Fitting a nanobody to an acyl carrier protein

A surface that mixes hydrocarbon with negative charge poses two problems at once. Nonpolar side chains need a close-fitting cover, while carboxylates need polar partners to replace any water they lose. Our target, an acyl carrier protein family member from Sporomusaceae, offers such a surface, mostly helical and edged by acidic loops.

The target sequence is MDKFLEVLAEVLDTEAQFTMDTVLKTIEEWDSLSVVSFAAMADIEYGKKLVASDIKKAQTVKDLYNLVAVE

The binder, a 125-residue nanobody, starts as QVQLVESGGGSVQAGGSLRLSCVASGDTSSIRTTGWFRQAPGKEREGVAALIIANGYTYYADSVKGRFTVSLDNAKNTVYLQMNSLKPEDTALYYCAASTSPSLRRFLGGKELYWGQGTQVTVSA

Predicted starting complex, target first:
Amino acid sequence: MDKFLEVLAEVLDTEAQFTMDTVLKTIEEWDSLSVVSFAAMADIEYGKKLVASDIKKAQTVKDLYNLVAVE
Amino acid sequence: QVQLVESGGGSVQAGGSLRLSCVASGDTSSIRTTGWFRQAPGKEREGVAALIIANGYTYYADSVKGRFTVSLDNAKNTVYLQMNSLKPEDTALYYCAASTSPSLRRFLGGKELYWGQGTQVTVSA
């Protein structure tokens, strides 16, 4: 989980801290650029091939985490 | 260590085309995002085009969208910028850049990038 939060901070190019409950709409850096970068990071770091439409459905940081969780 | 070498710059009349090339060497397997910036005299450096290697997504600045195309030849470790319908406003020093992060926001912000030395593009009216 700590790794995921670091990956997300890199995608957003921010030093802001998040929790799993953080609402993505409250994050200024979360936009269409972030969506495509997150898709790339999911592939690189978790081996998950995600489509933008699924990423855009996420409302919280936990929703993003669930897209890449191995379990 | 990544080294970037640009080529293909020059002078052209408005409406013309140029193709810039950038050859990467060194630890190229660590590169995740690559693309092009430009800086005109008296202006700040700006991102022109970018490509995320993992998913092939391309980004273009609004001022060049529809006229410029960024592409990658992985076999040659070479990124290209095809510039069509050139305007005098495109006159600038063009830089190839690369990042070890797939974050477009980091790339476009110019943070911790590898840079080429630049190639001049001059577009006459």

Every structure here is computed, and every verdict on binding is a prediction from the modeled interface, not a measurement. Numbering runs sequentially along each chain, without an antibody scheme. All swaps are in the binder, and target residues are marked as such.

The first design makes the swap Ile52→Leu in CDR2, where isoleucine rests against target Val36. The variant is predicted to bind about as well as the start. Leucine keeps that contact, so either shape seems acceptable. The start remains the best design so far.

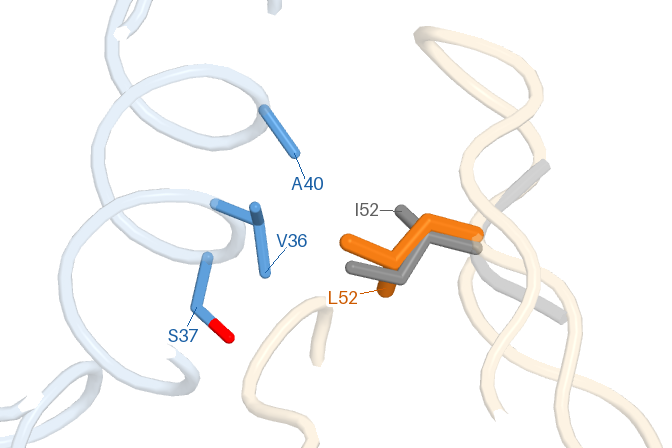
Ile52→Leu near target Val36, Ser37 and Ala40, with the old side chain gray, the new one orange and target residues blue. The close-ups each come from a single predicted structure, whose polar contacts are dashed; a bond that most other predictions lack is treated as absent in the text.

Next come Arg105→Pro and Arg106→Lys in CDR3. Arg105 lies along target Asp13 and Glu29, hydrogen-bonds to the latter's backbone and forms a salt bridge with target Asp31; Arg106 pairs with target Asp13. Against the best design so far, predicted binding is equivalent. Pro105 meets target Leu33, while Lys106 stays beside target Asp13 and pairs with target Glu10. These contacts may offset the lost ones, but the swaps are not kept.

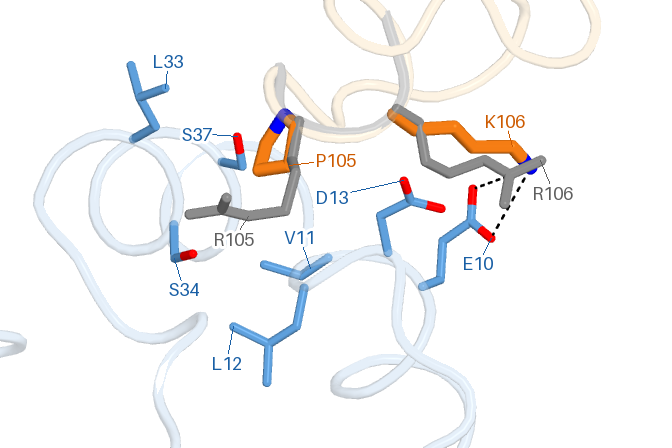
Arg105→Pro and Arg106→Lys near target Glu10, Asp13 and Leu33.

Asn55→Leu replaces a CDR2 residue that hydrogen-bonds to the backbone of target Val36. The variant is expected to perform worse and is set aside. Leucine lies against target Ala39 and Ala40, which in this setting apparently does not repay the lost bond.

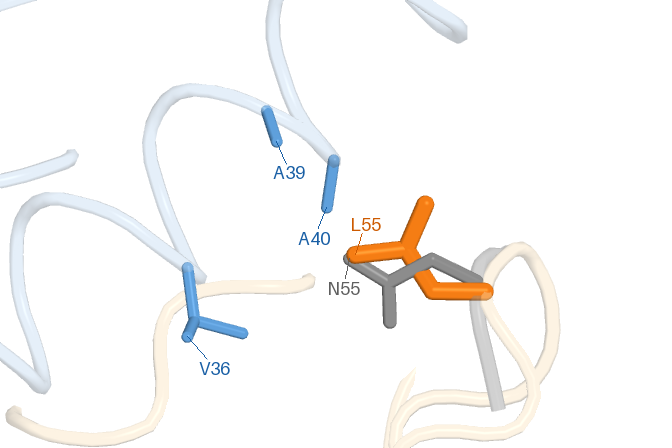
Asn55→Leu near target Val36, Ala39 and Ala40.

Ser103→Leu is paired with Arg105→His. Ser103 hydrogen-bonds to the backbone of target Glu10 and Val11, and Arg105 spans the acidic loops. With both swaps, computed binding comes out far weaker. No reliable arrangement of the complex emerges, so we cannot apportion blame, and neither swap stays.

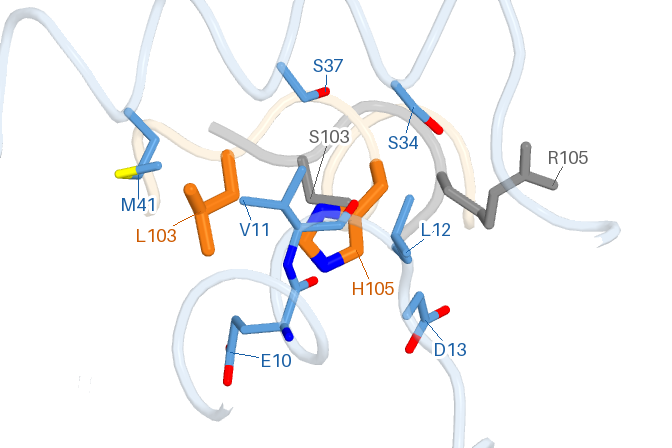
Ser103→Leu and Arg105→His near target Glu10, Val11 and Asp13.

Leu104→Asn alters a CDR3 residue whose backbone hydrogen-bonds to target Ser37. The model indicates greatly impaired binding, with no trustworthy placement of the binder. Asparagine has the same backbone, so the side chain presumably matters, perhaps as a nonpolar support for the loop. Leucine stays.

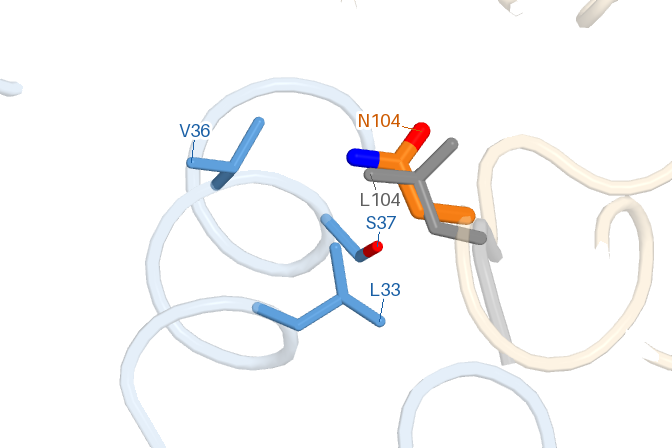
Leu104→Asn near target Leu33, Val36 and Ser37.

Arg32→Glu changes a CDR1 residue resting on target Ile44, and Ser103→Met removes the hydroxyl beside target Glu10 and Val11. The expected effect on affinity is detrimental. Glu32 finds no lasting partner, Met103 lies against target Glu10, Val11 and Met41, and the binder shifts, loosening CDR2 from target Val36. Added negative charge or added bulk could be responsible, and both swaps are dropped.

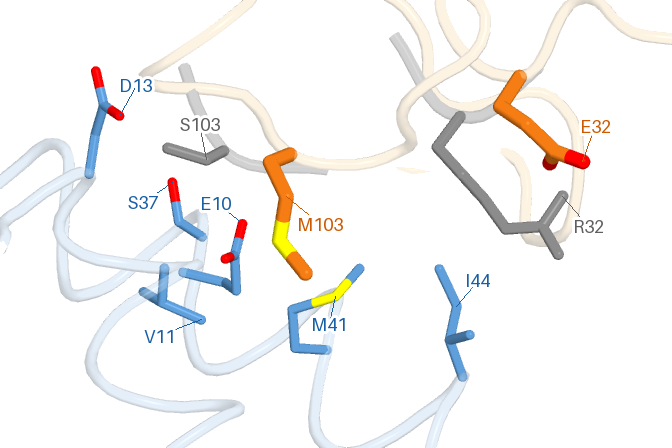
Arg32→Glu and Ser103→Met near target Glu10, Val11, Met41 and Ile44.

Tyr57→Phe and Ser103→Gly each remove a hydroxyl, from the CDR2 ring covering target Val36 and from the serine bonded to the target backbone. The variant is predicted to bind worse and is not kept. Phe57 still covers the valine, but Gly103 only grazes target Glu10, and Asn55 loses its hydrogen bond.

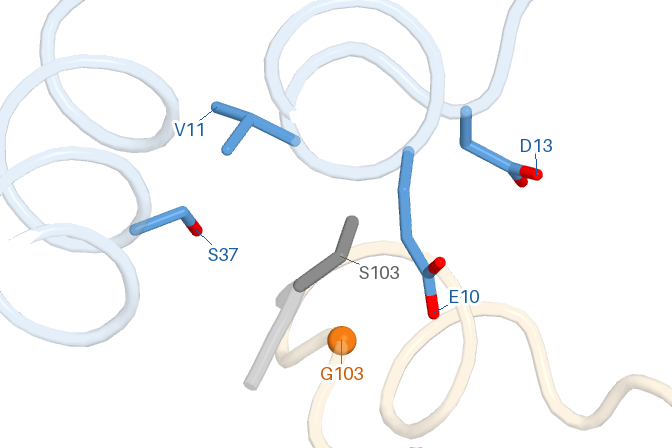
Ser103→Gly near target Glu10, Val11, Asp13 and Ser37.

Now Ser103→Gly stands alone, at the same contact with target Glu10 and Val11. Compared with the best design so far, modeled binding is weaker. Glycine just brushes target Glu10 and Ser37, probably leaving the serine's contacts unreplaced. This swap alone could account for the previous loss, and serine stays.

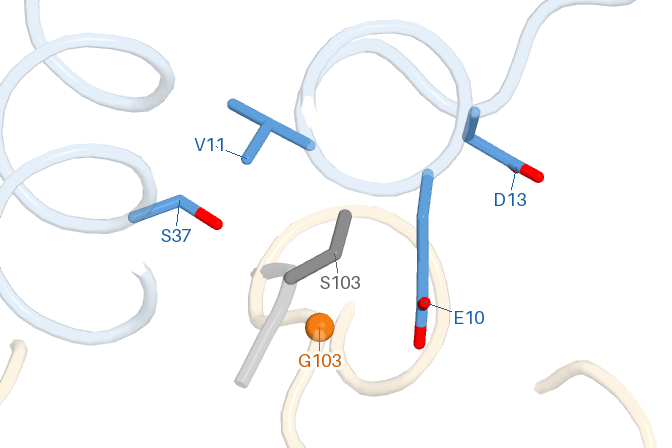
Ser103→Gly alone, near target Glu10, Val11, Asp13 and Ser37.

Tyr59→Gln replaces the CDR2 ring against target Leu33, while Arg105→Tyr removes the partner of target Asp31. The variant is expected to perform far worse. Its position on the target is too uncertain for contacts to explain why, and we keep the starting design.

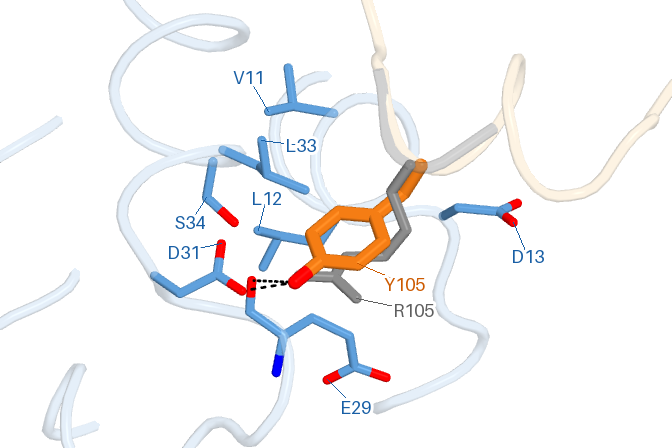
Arg105→Tyr near target Asp13, Glu29 and Asp31.

Ile52→Leu returns with Ala54→Val, at CDR2 positions touching target Val36 and Ile44 respectively. With this pair, predicted binding comes out stronger. Leu52 keeps its contact and Val54 spreads across target Ala40, Asp43 and Ile44, although Asn55 loses its hydrogen bond. Since Leu52 alone was neutral, the valine's wider coverage is the likelier cause. Both swaps carry forward.

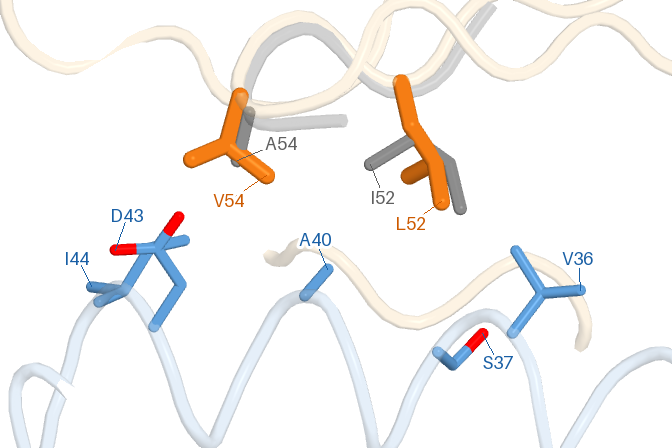
Ile52→Leu and Ala54→Val near target Val36, Ala40, Asp43 and Ile44.

Asn55→Leu now accompanies Pro102→Val. Asn55 by this stage only skims target Val36 and Ala40. Pro102, in CDR3, sits against target Met41 and Ile44 and bonds through its backbone to target Ser37. The model indicates improved binding. Leu55 covers target Ala39 and Ala40, Val102 keeps the backbone bond and meets target Ala40 and Met41, and Leu52 also reaches Ala40 of the target. Ser101 and Ser103 lose their bonds to target Glu10. Leu55 may be affordable now because asparagine has no bond left to give up, though the credit cannot be divided. Both swaps are kept.

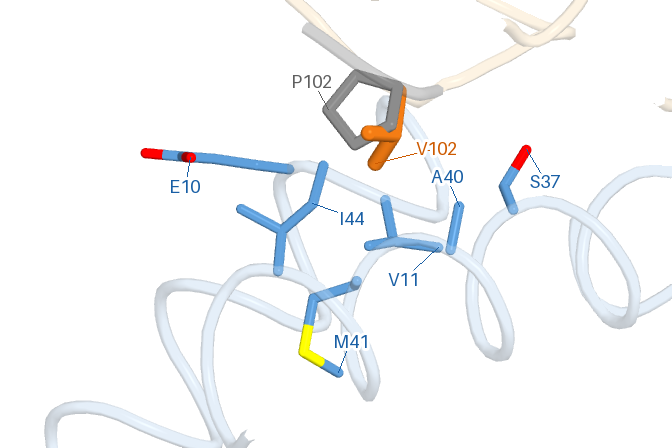
Pro102→Val near target Ser37, Ala40, Met41 and Ile44.

Tyr57→Arg replaces the ring over target Val36. The predicted effect on affinity is unfavorable. Arginine still touches the valine, but a flexible, charged chain is plausibly a poorer cover for hydrocarbon. Tyrosine stays.

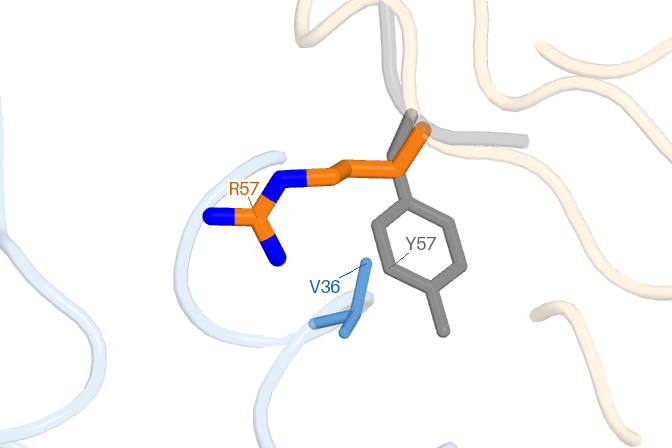
Tyr57→Arg beside target Val36.

Tyr57→Phe and Tyr59→Asn alter the rings on target Val36 and Leu33. The variant is predicted to bind about as well. Phe57 holds its contact while Asn59 hardly reaches the leucine, suggesting that neither the hydroxyl at 57 nor the ring at 59 is essential. The best design so far is unchanged.

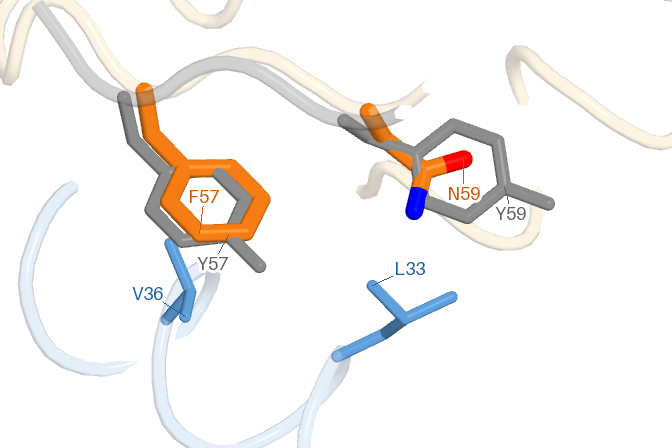
Tyr57→Phe and Tyr59→Asn beside target Leu33 and Val36.

Consider Leu55→Ile with Leu104→Ile. Leu55 covers target Ala39 and Ala40, and Leu104 now nestles against target Leu33 and Val36. Relative to the best design so far, computed binding is weaker. Ile55 trades target Ala39 for Val36, while Ile104 keeps the same partners. Branching nearer the backbone may fit less well at either position, and both leucines stay.

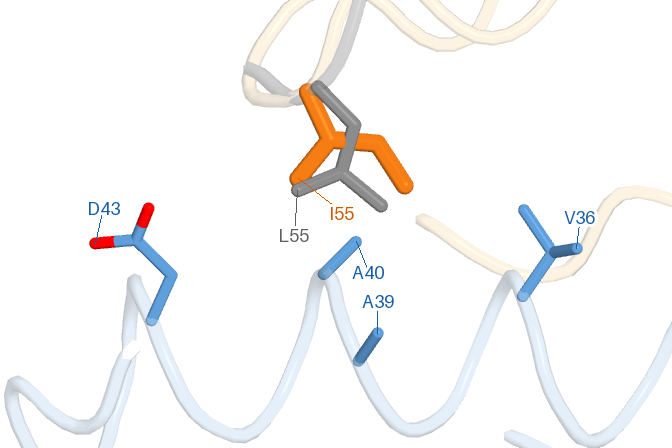
Leu55→Ile near target Val36, Ala39 and Ala40.

Gly109→Arg changes a CDR3 residue with no persistent target contact. The variant is expected to perform better. Arg109 forms a salt bridge with target Asp13 and hydrogen-bonds to its backbone, while Arg105 gains bonds to target Ser34 and the backbone of target Leu12. A long cationic side chain likely suits this acidic loop by supplying both charge and hydrogen-bond donors. The swap carries forward.

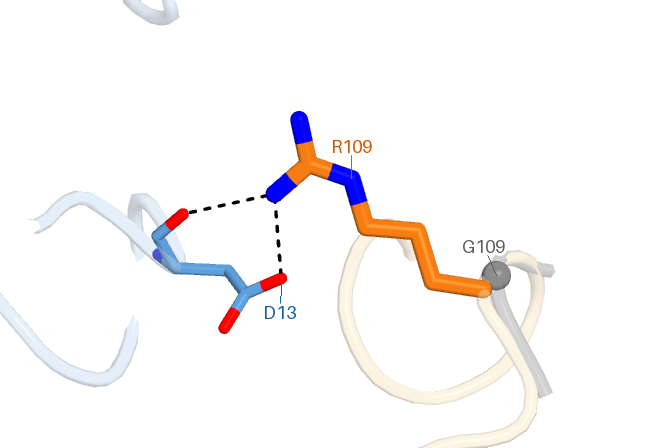
Gly109→Arg beside target Asp13.

Arg105→Ser and Arg109→Gln replace the salt-bridge partners of target Asp31 and Asp13. With these swaps, modeled binding comes out far weaker. Both new residues make only glancing contact with target Asp13, and Tyr59 and Leu104 leave target Leu33. Losing both charges probably loosens this side of the interface, so the arginines stay.

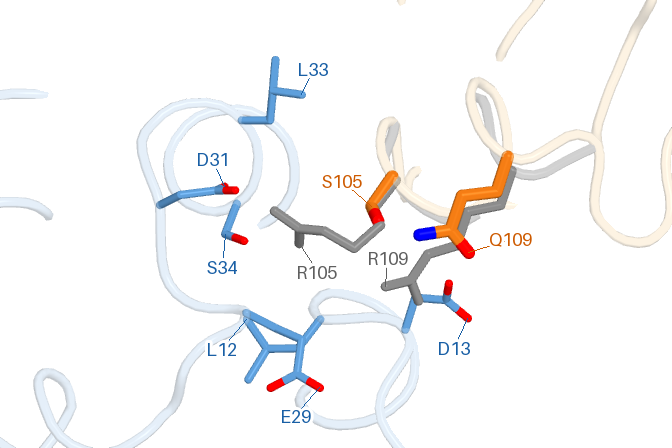
Arg105→Ser and Arg109→Gln near target Asp13, Glu29 and Asp31.

Ser103→Phe replaces a serine that now touches target Val11 and bonds to its backbone. The model indicates essentially unaltered binding. The ring lies across target Val7, Glu10 and Val11, and Arg105 and Leu108 reach target Leu33, while Leu104 leaves target Val36 and Arg105 loses its bond to target Leu12. Nonpolar contact seems to balance the losses, so position 103 need not be small. The swap is not adopted.

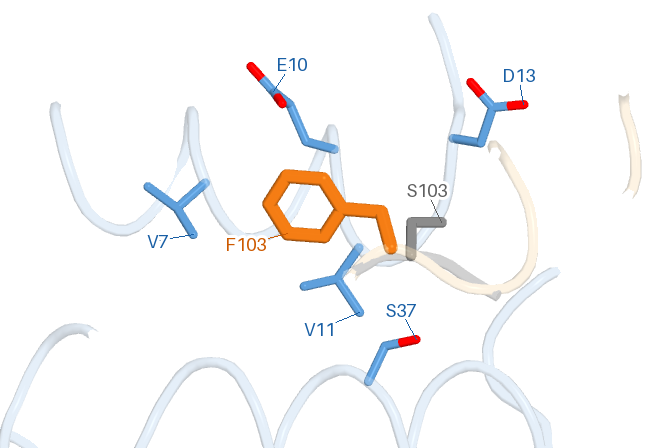
Ser103→Phe near target Val7, Glu10 and Val11.

Ser103→Ile comes with Arg109→His, at the contacts with target Val11 and Asp13 respectively. The expected effect on affinity is strongly detrimental. Ile103 meets target Glu10 and Val11, but His109 has no stable partner, and Arg105 and Lys111 no longer lie against target Asp13. The shorter, mostly neutral histidine may weaken that cluster, though isoleucine could contribute. Neither is kept.

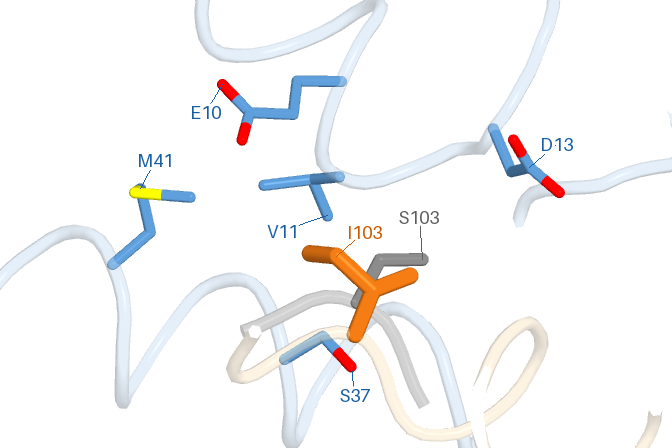
Ser103→Ile near target Glu10, Val11 and Met41.

Val54→Ala and Leu55→Asn restore starting residues where the binder covers target Ala39, Ala40, Asp43 and Ile44. The variant is predicted to bind worse and is discarded. Both residues only graze the helix, which supports the idea that nonpolar coverage helps here.

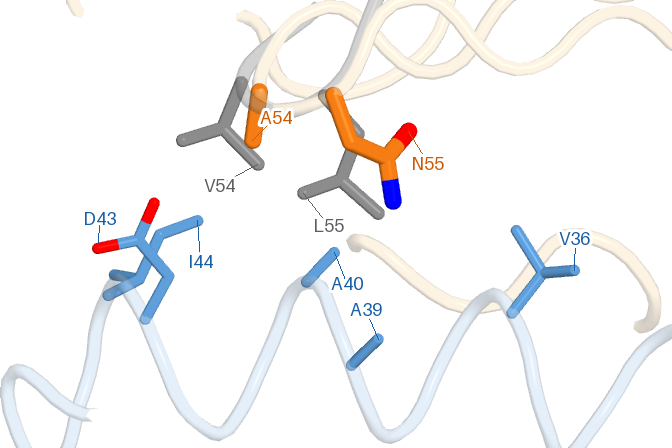
Val54→Ala and Leu55→Asn near target Ala39, Ala40, Asp43 and Ile44.

The best design overall carries Ile52→Leu, Ala54→Val, Asn55→Leu, Pro102→Val and Gly109→Arg. It is predicted to bind far better than the start, with a confidently modeled interface.

Its sequence is QVQLVESGGGSVQAGGSLRLSCVASGDTSSIRTTGWFRQAPGKEREGVAALLIVLGYTYYADSVKGRFTVSLDNAKNTVYLQMNSLKPEDTALYYCAASTSVSLRRFLRGKELYWGQGTQVTVSA

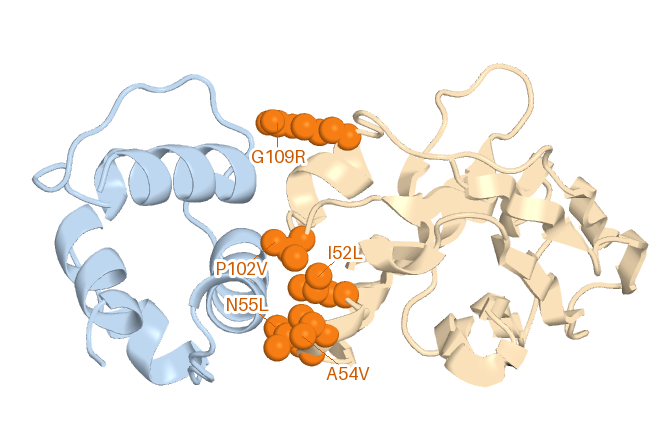
The final complex, with the target pale blue, the binder pale orange and side chains that differ from the start shown as orange spheres.

On the target helix from Leu33 to Ile44, the predictions favor nonpolar cover: Leu52, Val54, Leu55 and Val102 gathered around target Ala40, an aromatic ring at 57 over target Val36, and leucine at 104. The backbones of Val102 and Leu104 add hydrogen bonds to target Ser37. Position 103 appears to need a side chain that engages target Val11, as serine or phenylalanine does, while position 59 looks more forgiving.

At the acidic loops, the predictions favor long, positive side chains, with Arg105 reaching target Asp31 and Arg106, Arg109 and Lys111 around target Asp13. Proline at 105 is tolerated alongside Lys106 in the starting design, but the other replacements of Arg105 or Arg109, all made in pairs, accompany large predicted losses. The results also argue against asparagine at 104, glycine at 103, arginine at 57, and shrinking 54 and 55 together. Positive charge is favored where it meets a carboxylate, and well-fitted hydrocarbon where it meets the helix.